A binder for this site has to solve a problem of mixed chemistry. The target, a Cyanovirin-N domain-containing protein from Aspergillus, presents strands and loops where greasy side chains lie among serines, charges and exposed backbone. Covering the greasy parts sheds water favorably, but polar groups buried along the way need new partners.

Target sequence: MLAKSTLTGAGATLLLLLLSSLPSAHAGRASLTLYAGNSCSDTEVTELQPTLSGDGGCGSPITVTRFQSARLNWSSGLSAVALCAQGYSCEDGSLNLIPYTGECVKSYGTFDKVKLCIS

Starting minibinder: QPDDDPEGQVRFLERYFERFEEYFRQQANDPDDALMRRFQLENLLKYLAYLMKKFRRDPETYRALRRMYRRARRLLRELQQ

Predicted starting complex, target first:
């Protein structure tokens, strides 16, 4: 049986302590336009806004419909946004890093993964 | 534009470049790998150039980025031989 007012004061105090004791969660986010063709000019596009939470490292690859080029529209809280080619390892050494917003990143073949990294 | 943690950006690139260079030297047998490596190096060079411009008034960071840039340029030349 729940006491009628026991949670009001204690619950608020505990919640405030929990919020103040949490490390600032890093919420990395990015926005990408993925293009079916190799020139970032096709009308068939996929918009993707992936996120990553954590305090370091790279997230698991995000598998998407195959694409040949991409632009980074914006990013926040990330050290890197990368593309991984179909058939290749998506390990750090095989990443195709996107250098900055607005740049059209192309591949020899086809990409099918996106990866986010926090330092 | 990942500008929230410039020290983290440099640390990421240093770790990435070490692993990338190791994989680059180990993955020589498939012509499609060589072409993929060329695109990876070109994108890495663009990223390093962008950050060098961004950090042109931070000599320690700039020199670290420039060292990575020069190493990436050497790898690209080796790949094109």

All structures and outcomes here are computed, with each effect judged by comparing predicted interfaces, and nothing is measured. Each variant is compared with the reference, the best design so far. Swaps are always in the binder, and target residues are labelled as such.

## Variant 1

Problem: What do F12→K and L13→A do in the first helix?

Solution: The variant underperforms in silico. F12 lies against target S79, A80, L97 and C117, whereas lysine only grazes target S79 and S119. A13 loses a faint contact with target L97. A charge probably suits this largely nonpolar patch poorly, though the swaps are not separated.

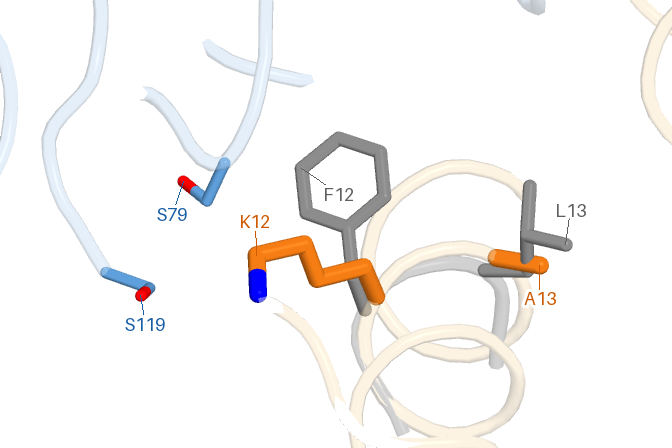
F12→K and L13→A near target S79 and S119, with the old binder overlaid, old side chains gray, new ones orange and target residues blue. Each close-up shows one of several predicted models, with close polar atoms joined by dashes; some don't hold up in repeat predictions, and the text doesn't count them.

## Variant 2

Problem: How do F12→M and M36→F fare, one in each helix?

Solution: They are predicted to diminish binding. M12 touches target C58 and C117 but gives up S79, A80 and L97. F36 keeps target Y88 and adds A85 and F111. That wider reach may not repay the loss of the ring at 12.

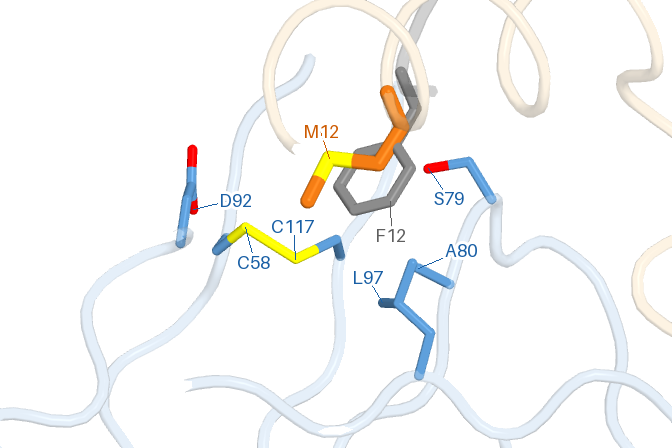
F12→M among target C58, A80, L97 and C117.

## Variant 3

Problem: What follows from R15→K, Q40→G and L44→I?

Solution: Predicted binding falls. Q40 hydrogen-bonds to the backbone of target S94 and L95 and rests against N96, while glycine merely brushes L95. K15 and I44 lose only slight contacts, so the missing amide is the likeliest cause, along with glycine's tendency to loosen helices.

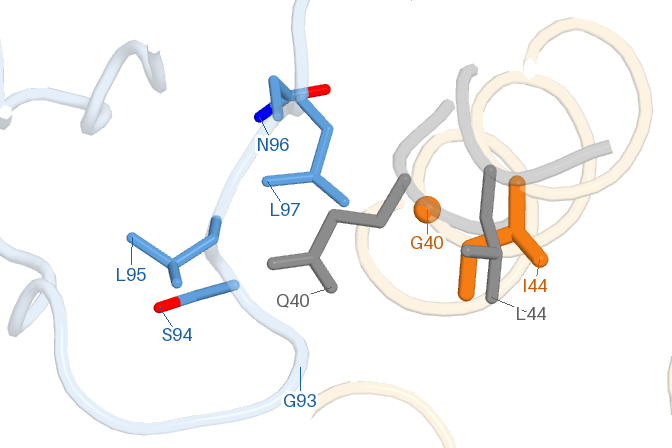
Q40→G and L44→I beside target S94, L95, N96 and L97.

## Variant 4

Problem: What happens with F12→M, Y23→R and L35→F?

Solution: The variant underperforms badly in silico. The original residues cover the target's L97 patch, G93 and Y108, respectively. The model cannot place the new binder reliably, so contacts cannot tell us which swap matters.

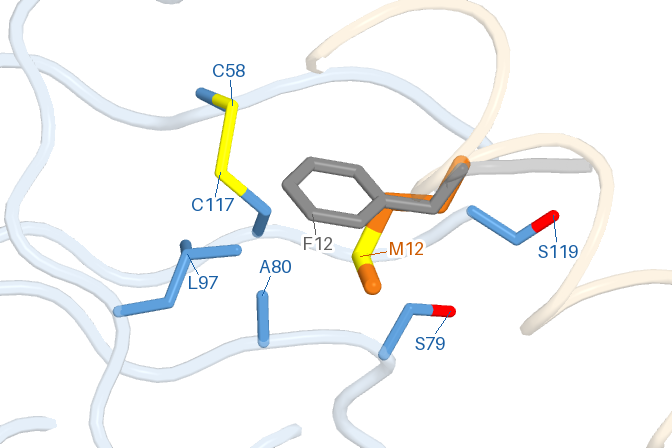
F12→M laid onto the reference pose, near target A80, L97 and C117.

## Variant 5

Problem: What about P2→G in the N-terminal loop, with L35→E in the second helix?

Solution: The pair is predicted to boost binding and becomes the reference. E35 lies against target Y108 as leucine did, although binder D32 loses its hold there. G2 skims target S75 and L78, and binder D3 and Q9 gain hydrogen bonds to the backbone of target L78 and S79, respectively. Glycine's flexibility may let the loop settle, but neither swap is tested alone.

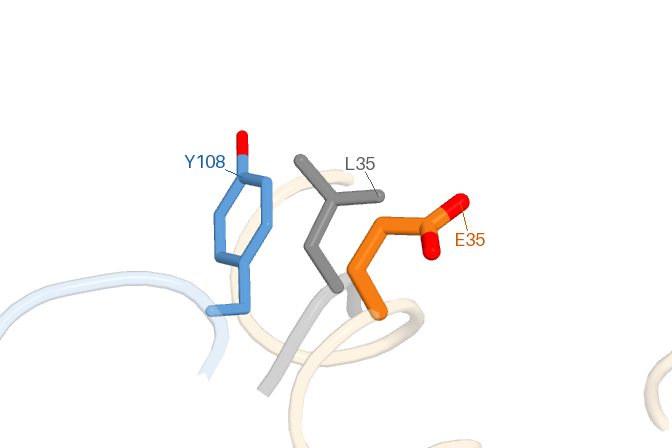
L35→E next to target Y108.

## Variant 6

Problem: How does the design respond to D4→L and Y50→H?

Solution: It outperforms the reference in silico, and both swaps carry forward. D4 has no lasting contact, but L4 nestles among target L72, L78 and A80, with its backbone hydrogen-bonded to S75. The loop shifts, trading the new backbone bonds of variant 5 for links to target S75 and T101. H50 keeps tyrosine's contact with target Y100, so leucine's burial is the more plausible source of the gain.

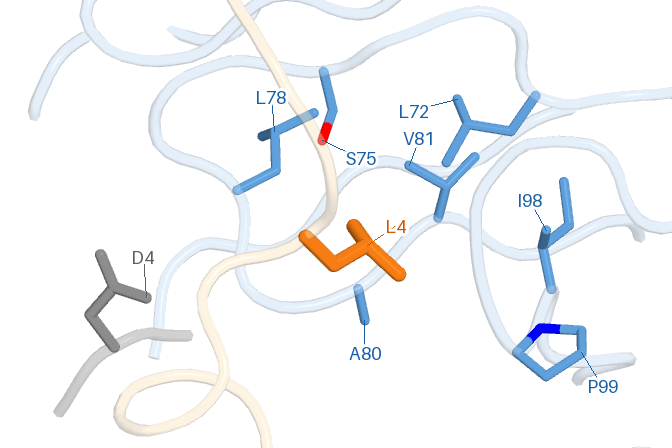
D4→L among target L72, S75, L78 and A80, with the old binder overlaid.

## Variant 7

Problem: What comes of G2→S, Q40→H and H50→M?

Solution: Predicted binding drops sharply. S2 keeps the backbone bond to target S75, H40 bonds to the backbone of target L95 instead of S94, and M50 touches target P99 as well as Y100. These modest changes do not explain the drop.

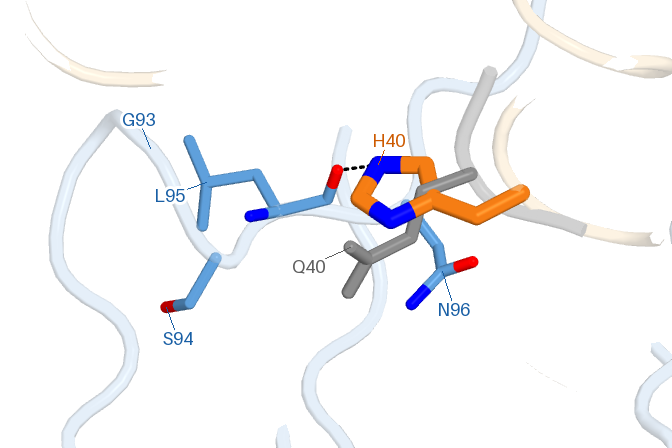
Q40→H beside target S94, L95 and N96.

## Variant 8

Problem: Where do F20→M and M36→L leave the design?

Solution: It underperforms in silico. F20 spans target G93, L95 and L97, while methionine keeps only G93. L36 retains target Y88 but trades A85 and Y108 for L95. Reduced nonpolar coverage may outweigh a new salt bridge from binder R15 to target D92.

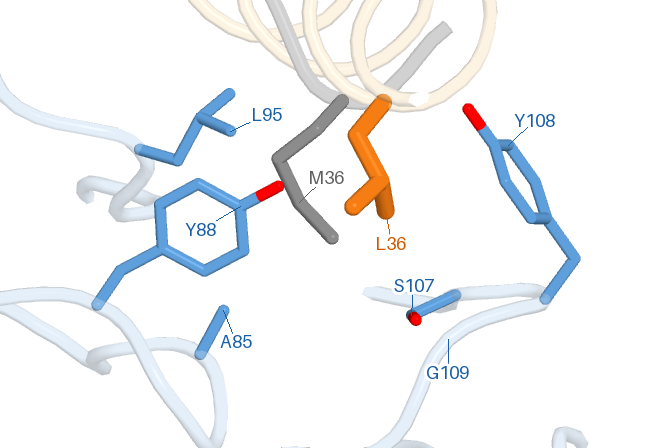
M36→L near target A85, Y88, L95 and Y108.

## Variant 9

Problem: What is the effect of D3→Y, D32→G and D33→L?

Solution: They are predicted to diminish binding greatly. The aspartates hydrogen-bond to the target: D3 to S75 and T101, D32 to Y108, and D33 to Y88. All these bonds vanish. Y3 only grazes target H26, G32 hardly reaches Y88, and L33 leans on Y88. Nonpolar contact seems a poor substitute here.

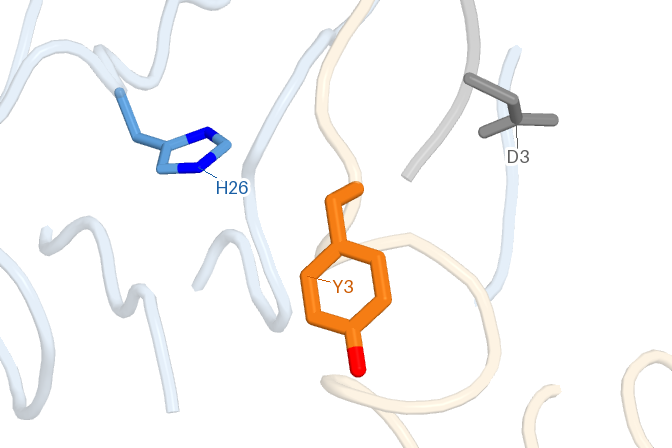
D3→Y near target H26, with the old binder overlaid.

## Variant 10

Problem: How do L4→Q, F12→L and F20→Y perform together?

Solution: The variant heavily underperforms in silico, and no trustworthy pose emerges. In the reference, all three residues cover nonpolar target groups, including L78, A80 and L97. Added polarity at 4 and 20 or a smaller side chain at 12 could each contribute.

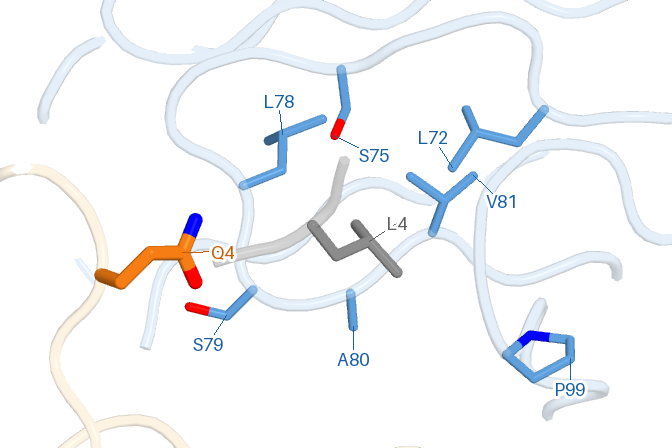
L4→Q laid onto the reference pose, near target L72, L78 and A80.

## Variant 11

Problem: What do L4→E and D33→W bring?

Solution: They bring a steep fall in predicted binding. E4 leaves the patch around target L78, and neighboring binder D3 and D5 lose hydrogen bonds. W33 touches target Y88 without aspartate's bond. The cost of burying a carboxylate may be what displaces the loop.

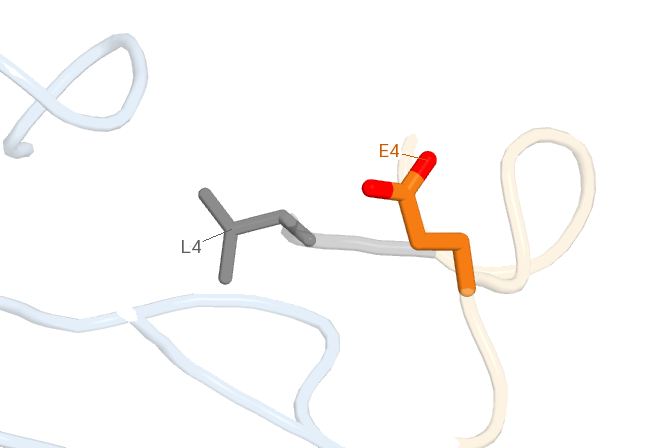
L4→E with the old binder overlaid and no target residue close enough to draw.

## Variant 12

Problem: What changes with D5→Y and R11→N?

Solution: The variant performs about equally in silico, so the reference stays. Y5 trades a backbone bond with target L78 for contact with G77, and N11 drops arginine's bond to target S119. Those bonds may be dispensable, or offset by a new one from binder Q9 to the backbone of target P99.

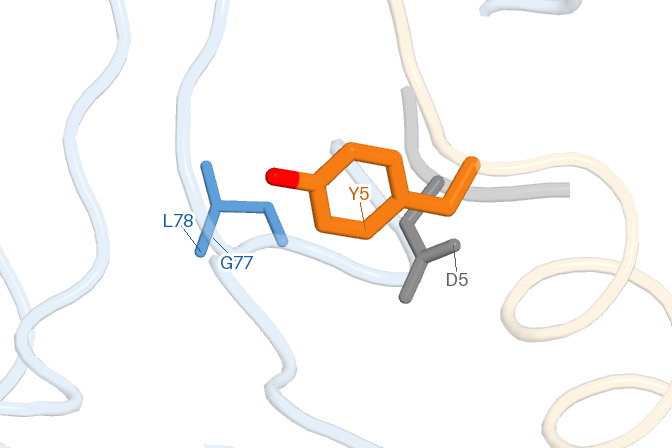
D5→Y beside target G77 and L78.

## Variant 13

Problem: How do L4→H and R19→A play out?

Solution: The variant falls far behind in silico. A19 swaps a faint contact with target G93 for contact with D92. H4 finds no stable partner, and the loop loses its links to target W74 and L78. As with glutamate, a polar side chain seems unable to take over leucine's job.

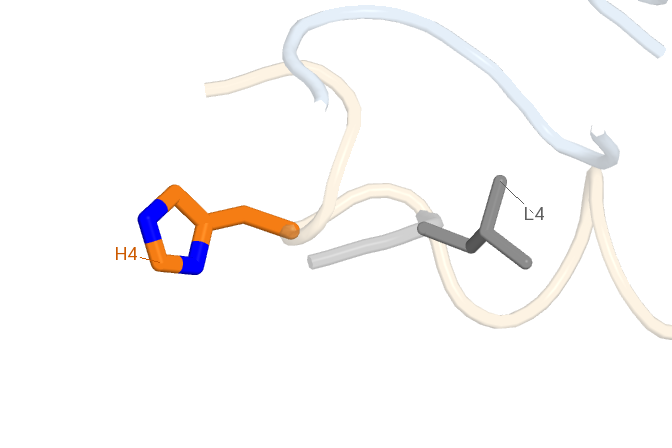
L4→H with the old binder overlaid and no target residue within drawing range.

## Variant 14

Problem: What results from Q1→S, Q9→N and Y23→K?

Solution: Predicted binding is much diminished. S1 still touches target W74, and N9 gains a bond to the backbone of target S79. K23 keeps target G93 and forms a salt bridge with E91, but loses S94. An exposed ion pair may be worth less than tyrosine's ring, though the contacts do not account for so large a loss.

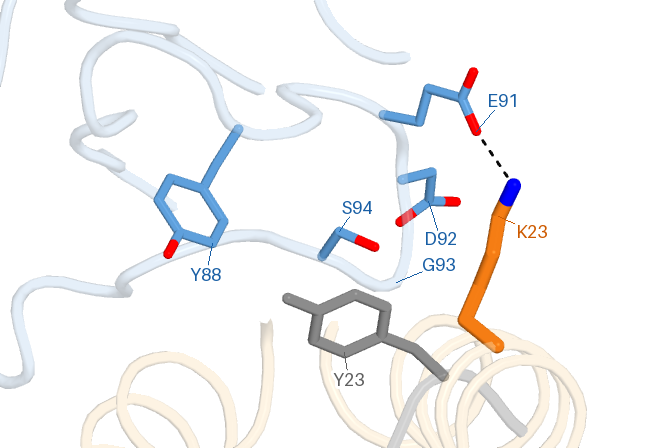
Y23→K near target E91, G93 and S94.

## Variant 15

Problem: What happens with Q9→S, M36→N and R37→Q?

Solution: The variant outperforms the reference in silico and replaces it. S9 hydrogen-bonds to the backbone of target S79, where glutamine simply made contact. N36 gives up target A85 and Y108 but adds a hydrogen bond to Y88. Neither residue at 37 holds a contact. The short polar side chains plausibly help, although N9 made a similar bond in a variant that fared poorly.

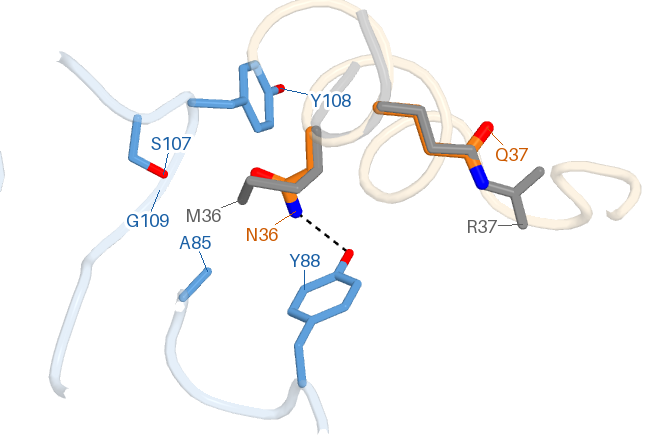
M36→N and R37→Q near target A85, Y88 and Y108.

## Variant 16

Problem: What do Y23→T and Y47→M do?

Solution: Predicted binding is essentially unchanged, and the swaps are not kept. T23 retains target G93 but loses S94. M47 still covers target L97 and P99, without tyrosine's bond to the backbone of S79. New polar contacts from binder R15 and Y16 may compensate, so neither ring looks essential.

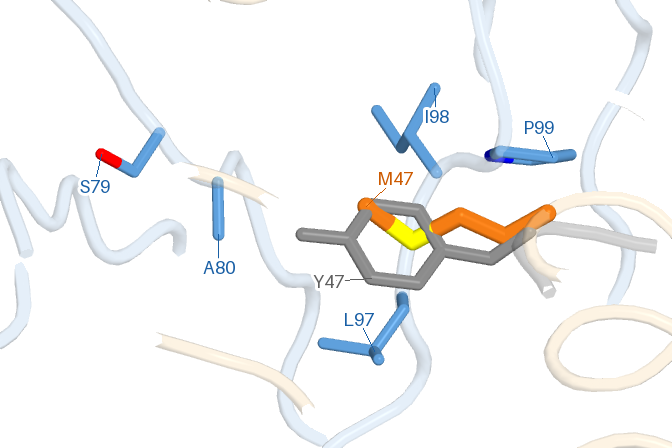
Y47→M near target S79, L97 and P99.

## What this target wants

The best design is variant 15, which carries P2→G, D4→L, Q9→S, L35→E, M36→N, R37→Q and Y50→H. It far outperforms the start in silico, with a confidently predicted interface.

Final sequence: QGDLDPEGSVRFLERYFERFEEYFRQQANDPDDAENQRFQLENLLKYLAHLMKKFRRDPETYRALRRMYRRARRLLRELQQ

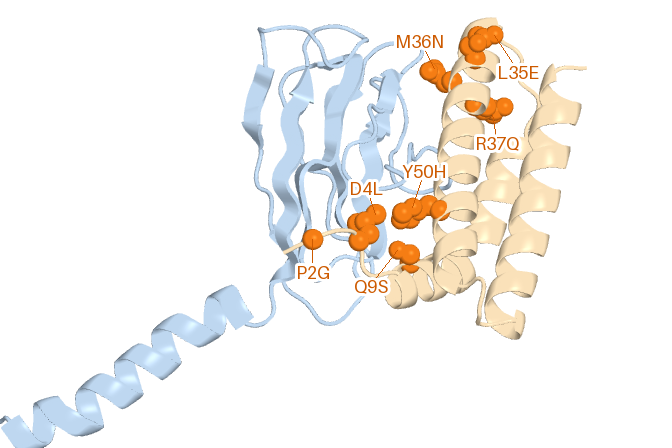
The final complex, with the target pale blue, the binder pale orange and changed side chains as orange spheres.

The predictions favor hydrophobic anchors: leucine at binder position 4 against target L72, L78 and A80, and phenylalanines at 12 and 20 around target L97. Binder F39 covers target K106 to Y108, while position 47 covers target L97 and P99 with either tyrosine or methionine.

Around these anchors, they favor polar side chains with specific partners. Binder D3 meets target T101, S9 the backbone of target S79, D32 target Y108, and D33 and N36 target Y88. Binder Q40 fits along target S94 to N96, and K46, never varied, pairs with target E103.

Because the swaps came in groups, individual roles remain inferences. The predictions argue against polar residues at 4, replacing the phenylalanines at 12 or 20, removing the amide at 40, and trading hydrogen-bonding aspartates for greasy bulk.